# Nanobody mutations at a helical surface of RsfS

The surface covered by the nanobody lay along the N-terminal helix of the bacterial ribosomal silencing factor RsfS, between a neighbouring helix and the C-terminal tail. It combined nonpolar side chains with a cluster of acidic and polar ones. All structures and binding effects described here were computed, and none was measured.

Target sequence: MNSQELLAIAVDAIDNKKGEDTISLEMKGISDMTDYFVVTHGNNERQVQAIARAVKEVANEQNIEVKRMEGYNEARWILIDLADVVVHVFHKDERNYYNIEKLYQDAPLESYSQVAY

Starting nanobody: QLQLVESGGGLVQAGGSLRLSCTASGFTFRMGWFRQGPGKEREFVASIRWSGGHTYYADSVKGRFTISRDNAKNTLYLQMNSLKSEDTAVYYCAATTDLIVNPLYSPEEYPYWGKGTRVTVSS

Predicted starting complex, target first:
Amino acid sequence: MNSQELLAIAVDAIDNKKGEDTISLEMKGISDMTDYFVVTHGNNERQVQAIARAVKEVANEQNIEVKRMEGYNEARWILIDLADVVVHVFHKDERNYYNIEKLYQDAPLESYSQVAY
Amino acid sequence: QLQLVESGGGLVQAGGSLRLSCTASGFTFRMGWFRQGPGKEREFVASIRWSGGHTYYADSVKGRFTISRDNAKNTLYLQMNSLKSEDTAVYYCAATTDLIVNPLYSPEEYPYWGKGTRVTVSS
């Protein structure tokens, strides 16, 4: 499974749990650590955890190693490292404070607000 | 390039059932079925997202047709029940790797197509 396919599967899992304002940042040429960041948020801690679990579950089903998952218990900012894709699941109240997309404003950005179709 | 191969078409009596299959040679995010009846334009039938949820149907087939996919086999299915003569058409498998499809019923949103399989419903 290449990084674009992994990106698609991760975004699909987020959308199934109603993740909001989901975007990807293409990191090739910016960082050698990963190919994509994915950023989304949930409206409350339970939804943030549900999104993160859905991403982890789809990765496991495809035999993709979850290298680490951090912040799950607090559910304010969960990081899920799938190597070629790193998923950031924020609580809505924390997203603008950390503002990851501004830190990487030179990265090509794709918005997935219409994946529900 | 991604290749799509349909199968399962044939002759069936009205009220009968058929199951169409479409095997993809690689990853697809959204797959769908379109059909083209005699003297008609190609029309949307159904579509499904990679996860197997988010299914959509043309009004003319709702309740009679069921779309599904088996990602382990890269295979799309269309279970067609309660067939009518107006279901007579060449059925095409279509796919895209794009995460955003809008509108999902538009053929131009799908860059990959099979050659089609013929379904004939006799009275």

Numbering is sequential along each chain and follows no antibody scheme. In the starting model, the binder's first loop (CDR1) placed F27 and F29 against the N-terminal helix. In CDR2, R49 formed salt bridges with target D12 and D15, while W50 lay against target I9 and Q62. CDR3 reached both helix and tail. Each candidate was compared with its parent, the best design up to that point.

## L99I

When L99I was introduced into the starting design, predicted binding improved, and the mutation was kept. This CDR3 leucine had rested on target A8, V11 and Y112. Isoleucine retained A8 and Y112 but exchanged V11 for V115. Its branch lies closer to the backbone, which may have suited the nonpolar space between helix and tail.

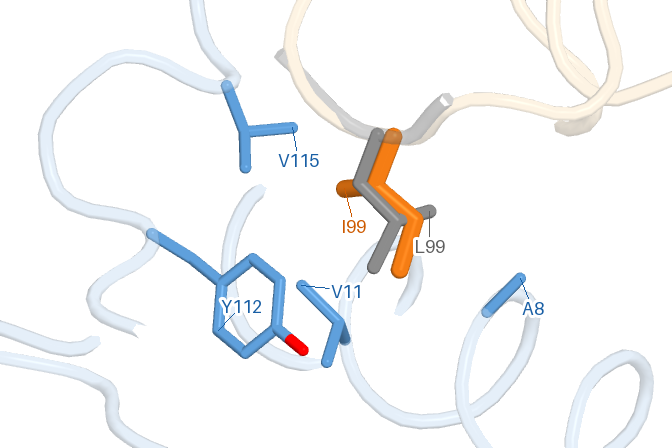
L99I beside target A8, V11, Y112 and V115, with the old side chain in gray, the new one in orange and target residues in blue. Each close-up shows one of several predicted models, with close polar atoms joined by dashes; some don't hold up in repeat predictions, and the text doesn't count them.

## F27W

With F27W, the modelled complex seemed more loosely bound, so phenylalanine stayed. It had covered target E5, A8 and I9, whereas tryptophan missed I9. Elsewhere, binder R49 lost contact with target V115 and binder W50 with target D12, while binder Y56 replaced R30 in hydrogen bonding to the backbone of target Y117. The larger ring probably disturbed how the binder sat on the helix.

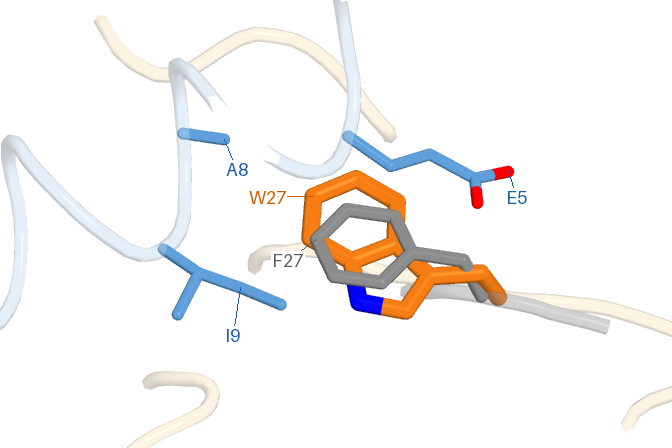
F27W with target E5, A8 and I9.

## I99V

With I99V in place, the binder was predicted to underperform the parent, and I99 was retained. Valine touched the same target residues, A8, Y112 and V115, so no lost partner explained the decline. Being one carbon smaller, it may have filled the space less completely.

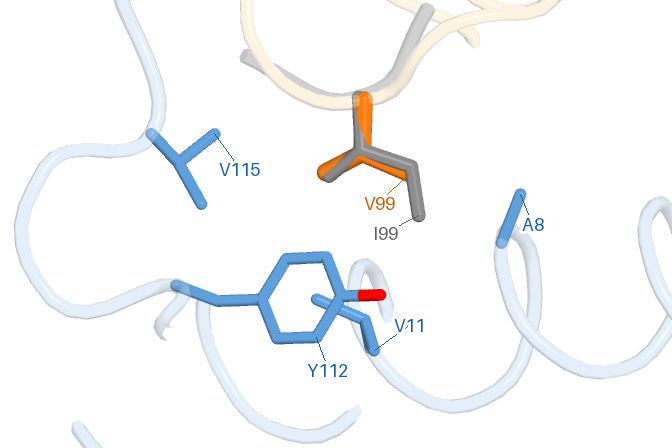
I99V among target A8, V11, Y112 and V115.

## S51N

The computed effect of S51N on binding was a large reduction, and the parent stood. This CDR2 serine had hydrogen bonded to target D12 and N16, with a further bond from its backbone to D12. The asparagine candidate could not be placed reliably on the target. Although also polar, its longer amide may have been unable to reproduce the geometry of the hydroxyl.

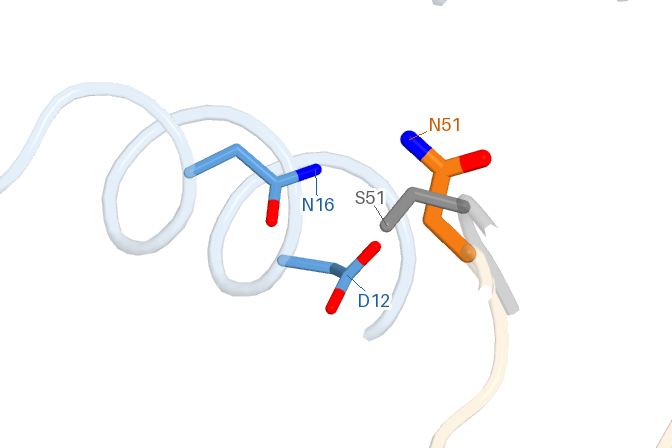
S51N with target D12 and N16.

## L104K

For L104K, the predicted verdict was an improvement, and this candidate became the parent. The CDR3 leucine had leaned on target Y117, but lysine found no lasting partner. The binder shifted, bringing its V101 against target D15 and its N102 against target Q114. It gave up the hydrogen bond from R30 to the backbone of target Y117, along with contacts from R49 to target V115 and I100 to target Y112. The benefit may therefore have come from the altered pose.

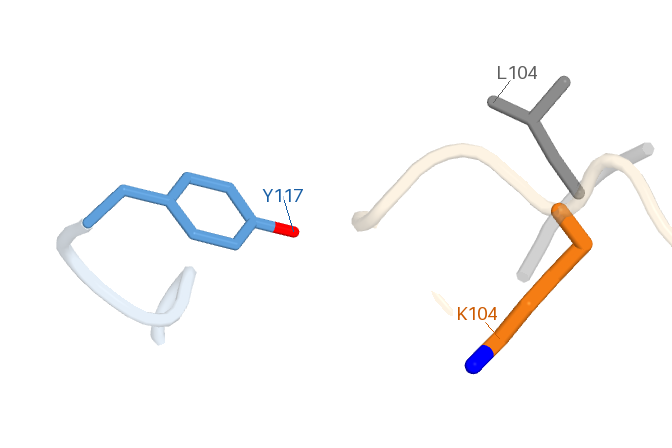
L104K with target Y117.

## N102R

Once N102R was made, the binder was expected to bind far more loosely, and the mutation was set aside. Asparagine had lain against Q114 in the target's tail; with arginine, no dependable arrangement of the complex emerged. The long, charged side chain may have been hard to accommodate in this parent.

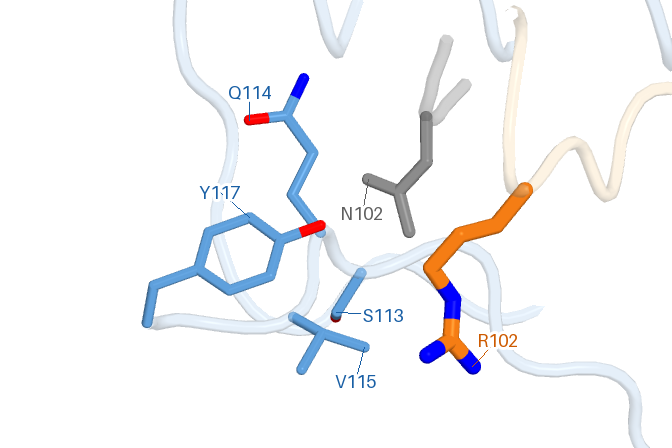
N102R laid onto the earlier design's pose, near target S113, Q114, V115 and Y117.

## W50D

When W50D was introduced, predicted binding declined sharply, and tryptophan was kept. Its ring had covered target I9, while the aspartate candidate had no well-defined binding mode. The mutation removed a broad nonpolar surface and put a negative charge near target D12, both plausible penalties.

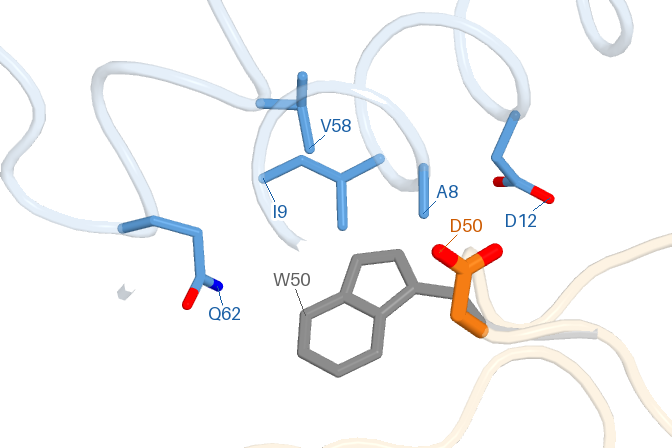
W50D superimposed on the earlier design's pose, with target A8, I9, D12, V58 and Q62.

## R49F

With R49F, the complex seemed far more loosely bound in the prediction, and the candidate was dropped. Arginine had paired with target D12 and D15 and hydrogen bonded to N16. Phenylalanine offers bulk without charge or hydrogen bond donors, which probably explains why no convincing complex was obtained.

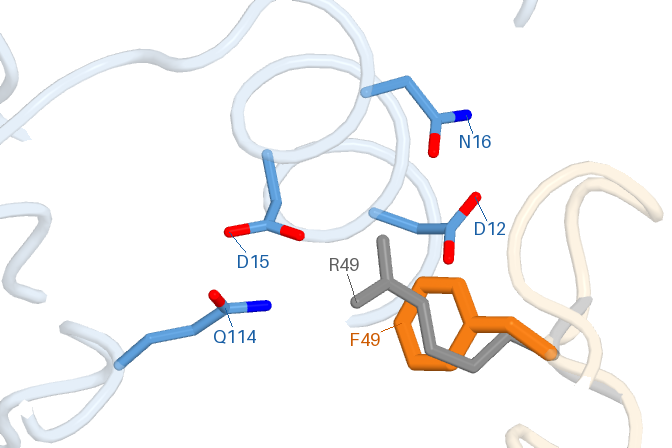
R49F laid onto the earlier design's pose, with target D12, D15, N16 and Q114.

## S51R

With S51R in place, the binder fell far short of the parent in computed binding, so serine remained. The pose became uncertain, leaving no identifiable replacement for serine's hydrogen bonds to target D12 and N16. A positive charge near acidic residues was apparently insufficient, perhaps because the broad guanidinium group fitted poorly.

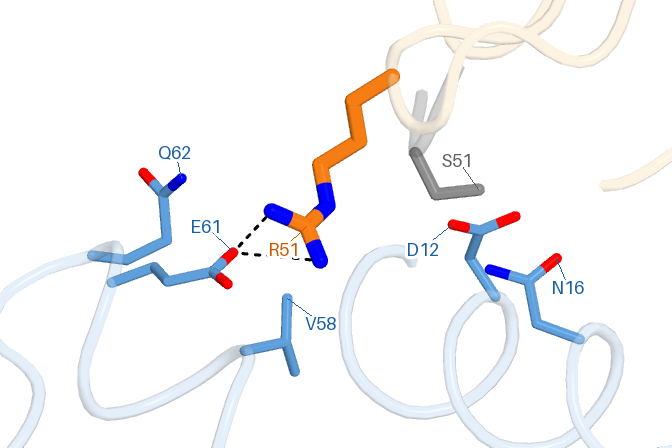
S51R with target D12, N16, V58, E61 and Q62.

## R49Q, W50Y and V101K

The joint effect of R49Q, W50Y and V101K was a large reduction in predicted binding, and none was carried forward. Glutamine hydrogen bonded to target D12 but lacked arginine's salt bridges and its bond to N16. Tyrosine kept tryptophan's contact with target I9, added V58 and hydrogen bonded to E61 and Q62. Lysine lost valine's contact with target D15 and found no stable alternative.

The binder also moved: its F27 exchanged target A8 for M1, its H54 switched from target N16 to D15, and its I99 lost target L7. The missing salt bridges were a plausible cause of the decline, although the three effects could not be separated.

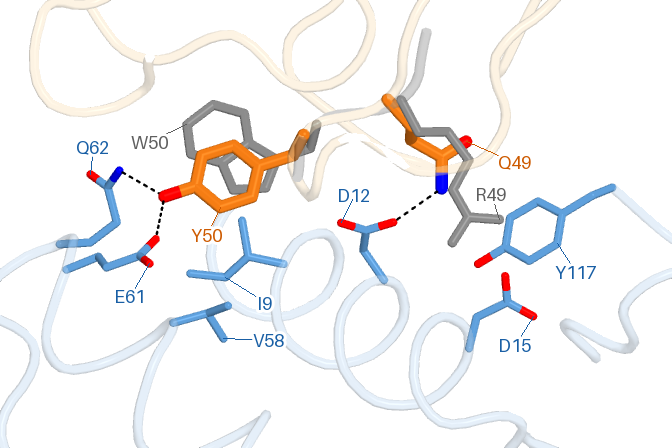
W50Y and R49Q with target I9, D12, D15, V58, E61 and Q62.

## V101L

The computed verdict on V101L was an improvement, and it entered the parent. Valine had touched only target D15. Leucine also reached V11 and Y112, and its backbone hydrogen bonded to target Q114, while binder N102 gained a bond to the backbone of target V115. The longer nonpolar side chain appeared to bridge helix and tail.

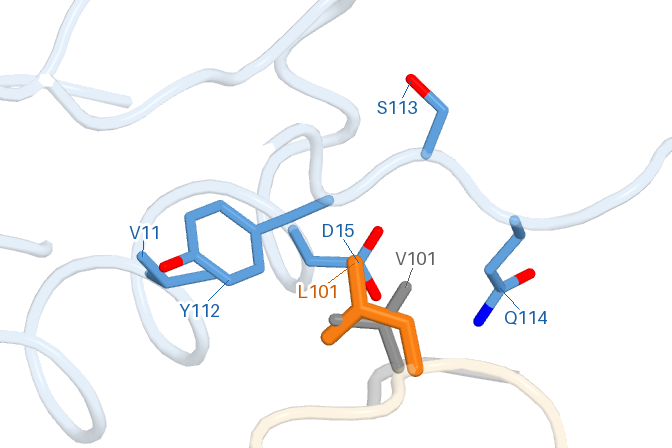
V101L among target V11, D15, Y112, S113 and Q114.

## S51K, N102R and K104L

Once S51K, N102R and K104L were combined, the binder was predicted to bind more tightly, and all three were carried forward. K51 gave up serine's side-chain bonds to target D12 and N16, kept the backbone bond to D12 and formed a salt bridge with E61 on the neighbouring helix. R102 lost asparagine's bond to the backbone of target V115 but lay against A116 as well as Q114. The restored L104, like the lysine, had no persistent contact. Binder W50 additionally touched target D12, and binder L101 reached target S113.

The new salt bridge may have helped, with slender lysine fitting where arginine had not, but no mutation could be credited alone. N102R had been strongly unfavorable in an earlier parent, which suggested that its effect depended on the surrounding residues.

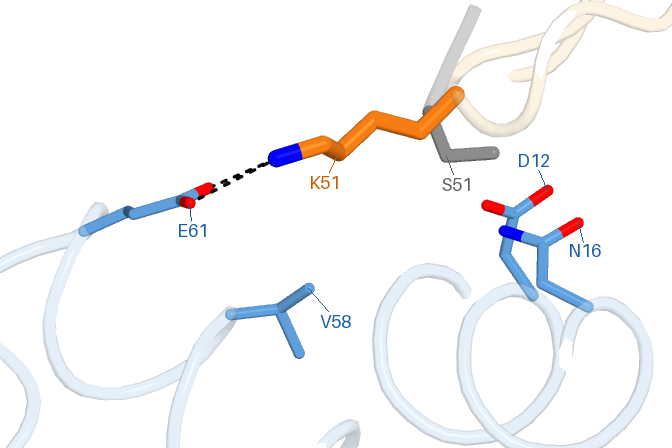
S51K with target D12, N16, V58 and E61.

## I99D

When I99D was introduced, modelled binding declined steeply, and the parent was unchanged. Isoleucine had by then nestled among target L7, A8, V11 and Y112. The aspartate candidate yielded no trustworthy pose, consistent with the cost of burying a charge among largely nonpolar groups.

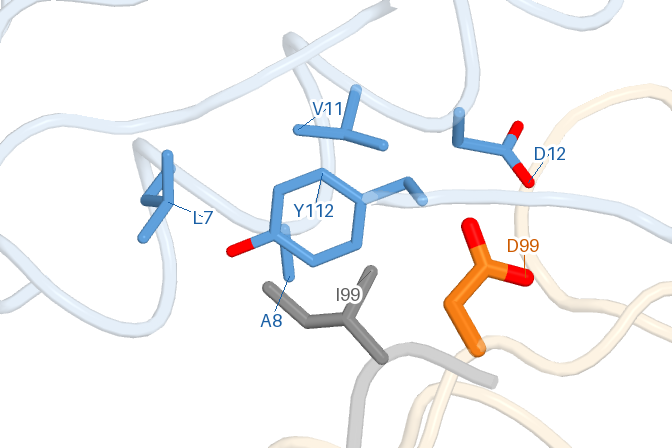
I99D laid onto the earlier design's pose, with target L7, A8, V11, D12 and Y112.

## L101Q

With L101Q, the predicted complex seemed much more loosely bound, and leucine was retained. It had fitted against target D15, Y112, S113 and Q114, whereas glutamine left the binder's position unresolved. Glutamine has comparable reach, so the loss suggested that nonpolar character mattered here as well as length.

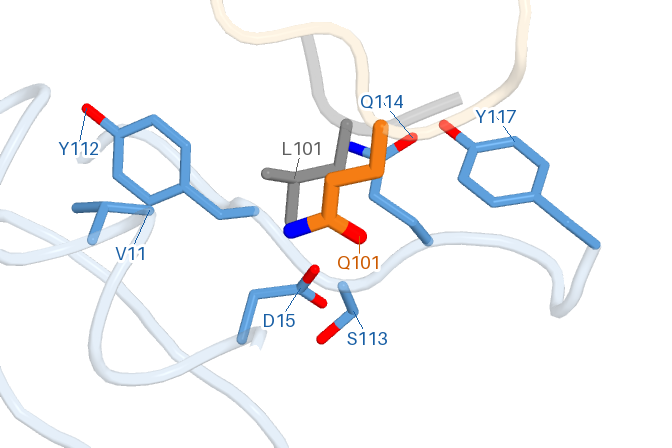
L101Q with target V11, D15, Y112, S113, Q114 and Y117.

## F29V, R49Q and R102Q

With F29V, R49Q and R102Q in place, the binder was predicted to underperform the parent by a wide margin, and all three were discarded. F29 had covered target A8 and D12, R49 had engaged D12, D15 and N16, and R102 had rested on Q114 and A116. No reliable structure showed what replaced these contacts. Losing an aromatic ring or either positive charge could have contributed.

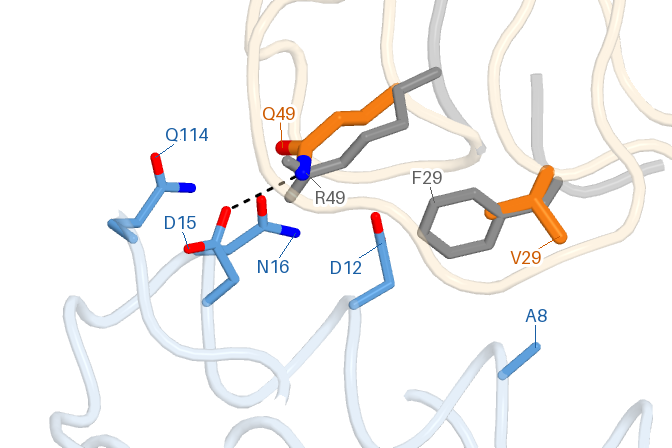
R49Q and F29V with target A8, D12, D15, N16 and Q114.

## R49Y

The expected effect of R49Y on binding was a large reduction, so arginine stayed. As with phenylalanine, the binder could not be positioned with confidence. Tyrosine's hydroxyl can donate a hydrogen bond, but presumably could not substitute for the charge pairing with target D12 and D15.

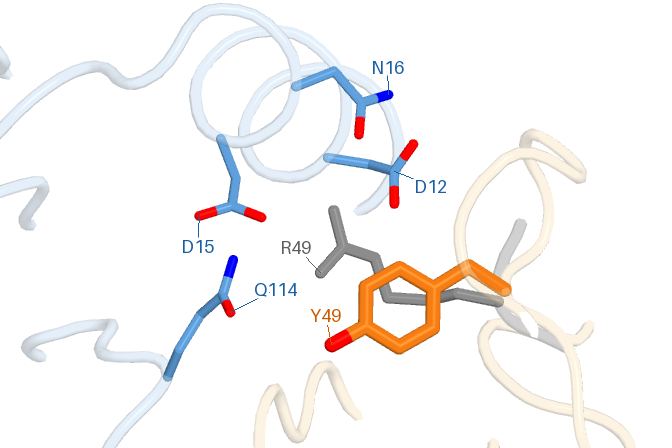
R49Y superimposed on the earlier design's pose, with target D12, D15, N16 and Q114.

## G52A

For G52A, the predicted verdict was impaired binding, and glycine was kept. This CDR2 residue had only grazed target N16, and alanine made no consistent contact, so the contacts did not explain the result. Glycine may have allowed a loop conformation less accessible to alanine.

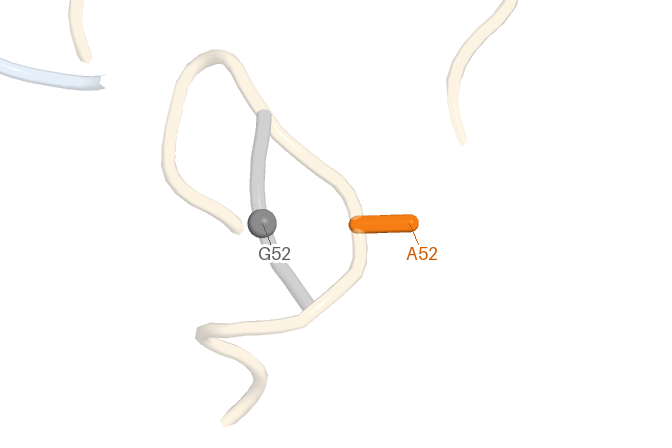
G52A, with the old binder laid onto the new pose and no target residue near enough to be drawn.

## The resulting design and the preferences of RsfS

The best design overall was the candidate produced by S51K, N102R and K104L. It differed from the start by S51K, L99I, V101L and N102R, ranked far above it in predicted binding, and had a confidently modelled interface.

Final nanobody: QLQLVESGGGLVQAGGSLRLSCTASGFTFRMGWFRQGPGKEREFVASIRWKGGHTYYADSVKGRFTISRDNAKNTLYLQMNSLKSEDTAVYYCAATTDIILRPLYSPEEYPYWGKGTRVTVSS

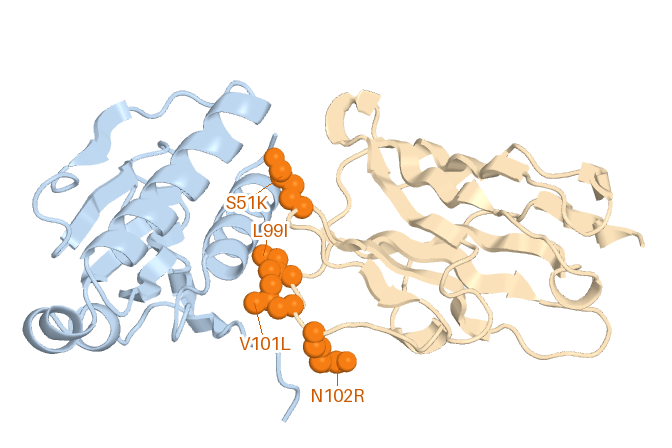
The whole final complex, with the target in pale blue, the binder in pale orange and side chains that differ from the start as orange spheres.

The predictions favored a binder that met the acidic residues of the N-terminal helix with a positive charge and flanked it with nonpolar packing. Binder R49 supplied that charge to target D12 and D15 and, with binder H54, hydrogen bonded to target N16. The binder's aromatic F27, F29 and W50 covered the helix around target A8, I9 and D12. Between helix and tail, the preferred binder residues were aliphatic: isoleucine at 99 and leucine at 101, each ahead of the smaller valine. Binder K51, paired with target E61, and R102, against the tail, were supported only in combination, alongside L101 and L104.

The predictions weighed most heavily against replacing binder R49, placing aspartate at 50 or 99 or glutamine at 101, and using asparagine or arginine at 51. They also disfavored tryptophan at 27 and alanine in place of G52.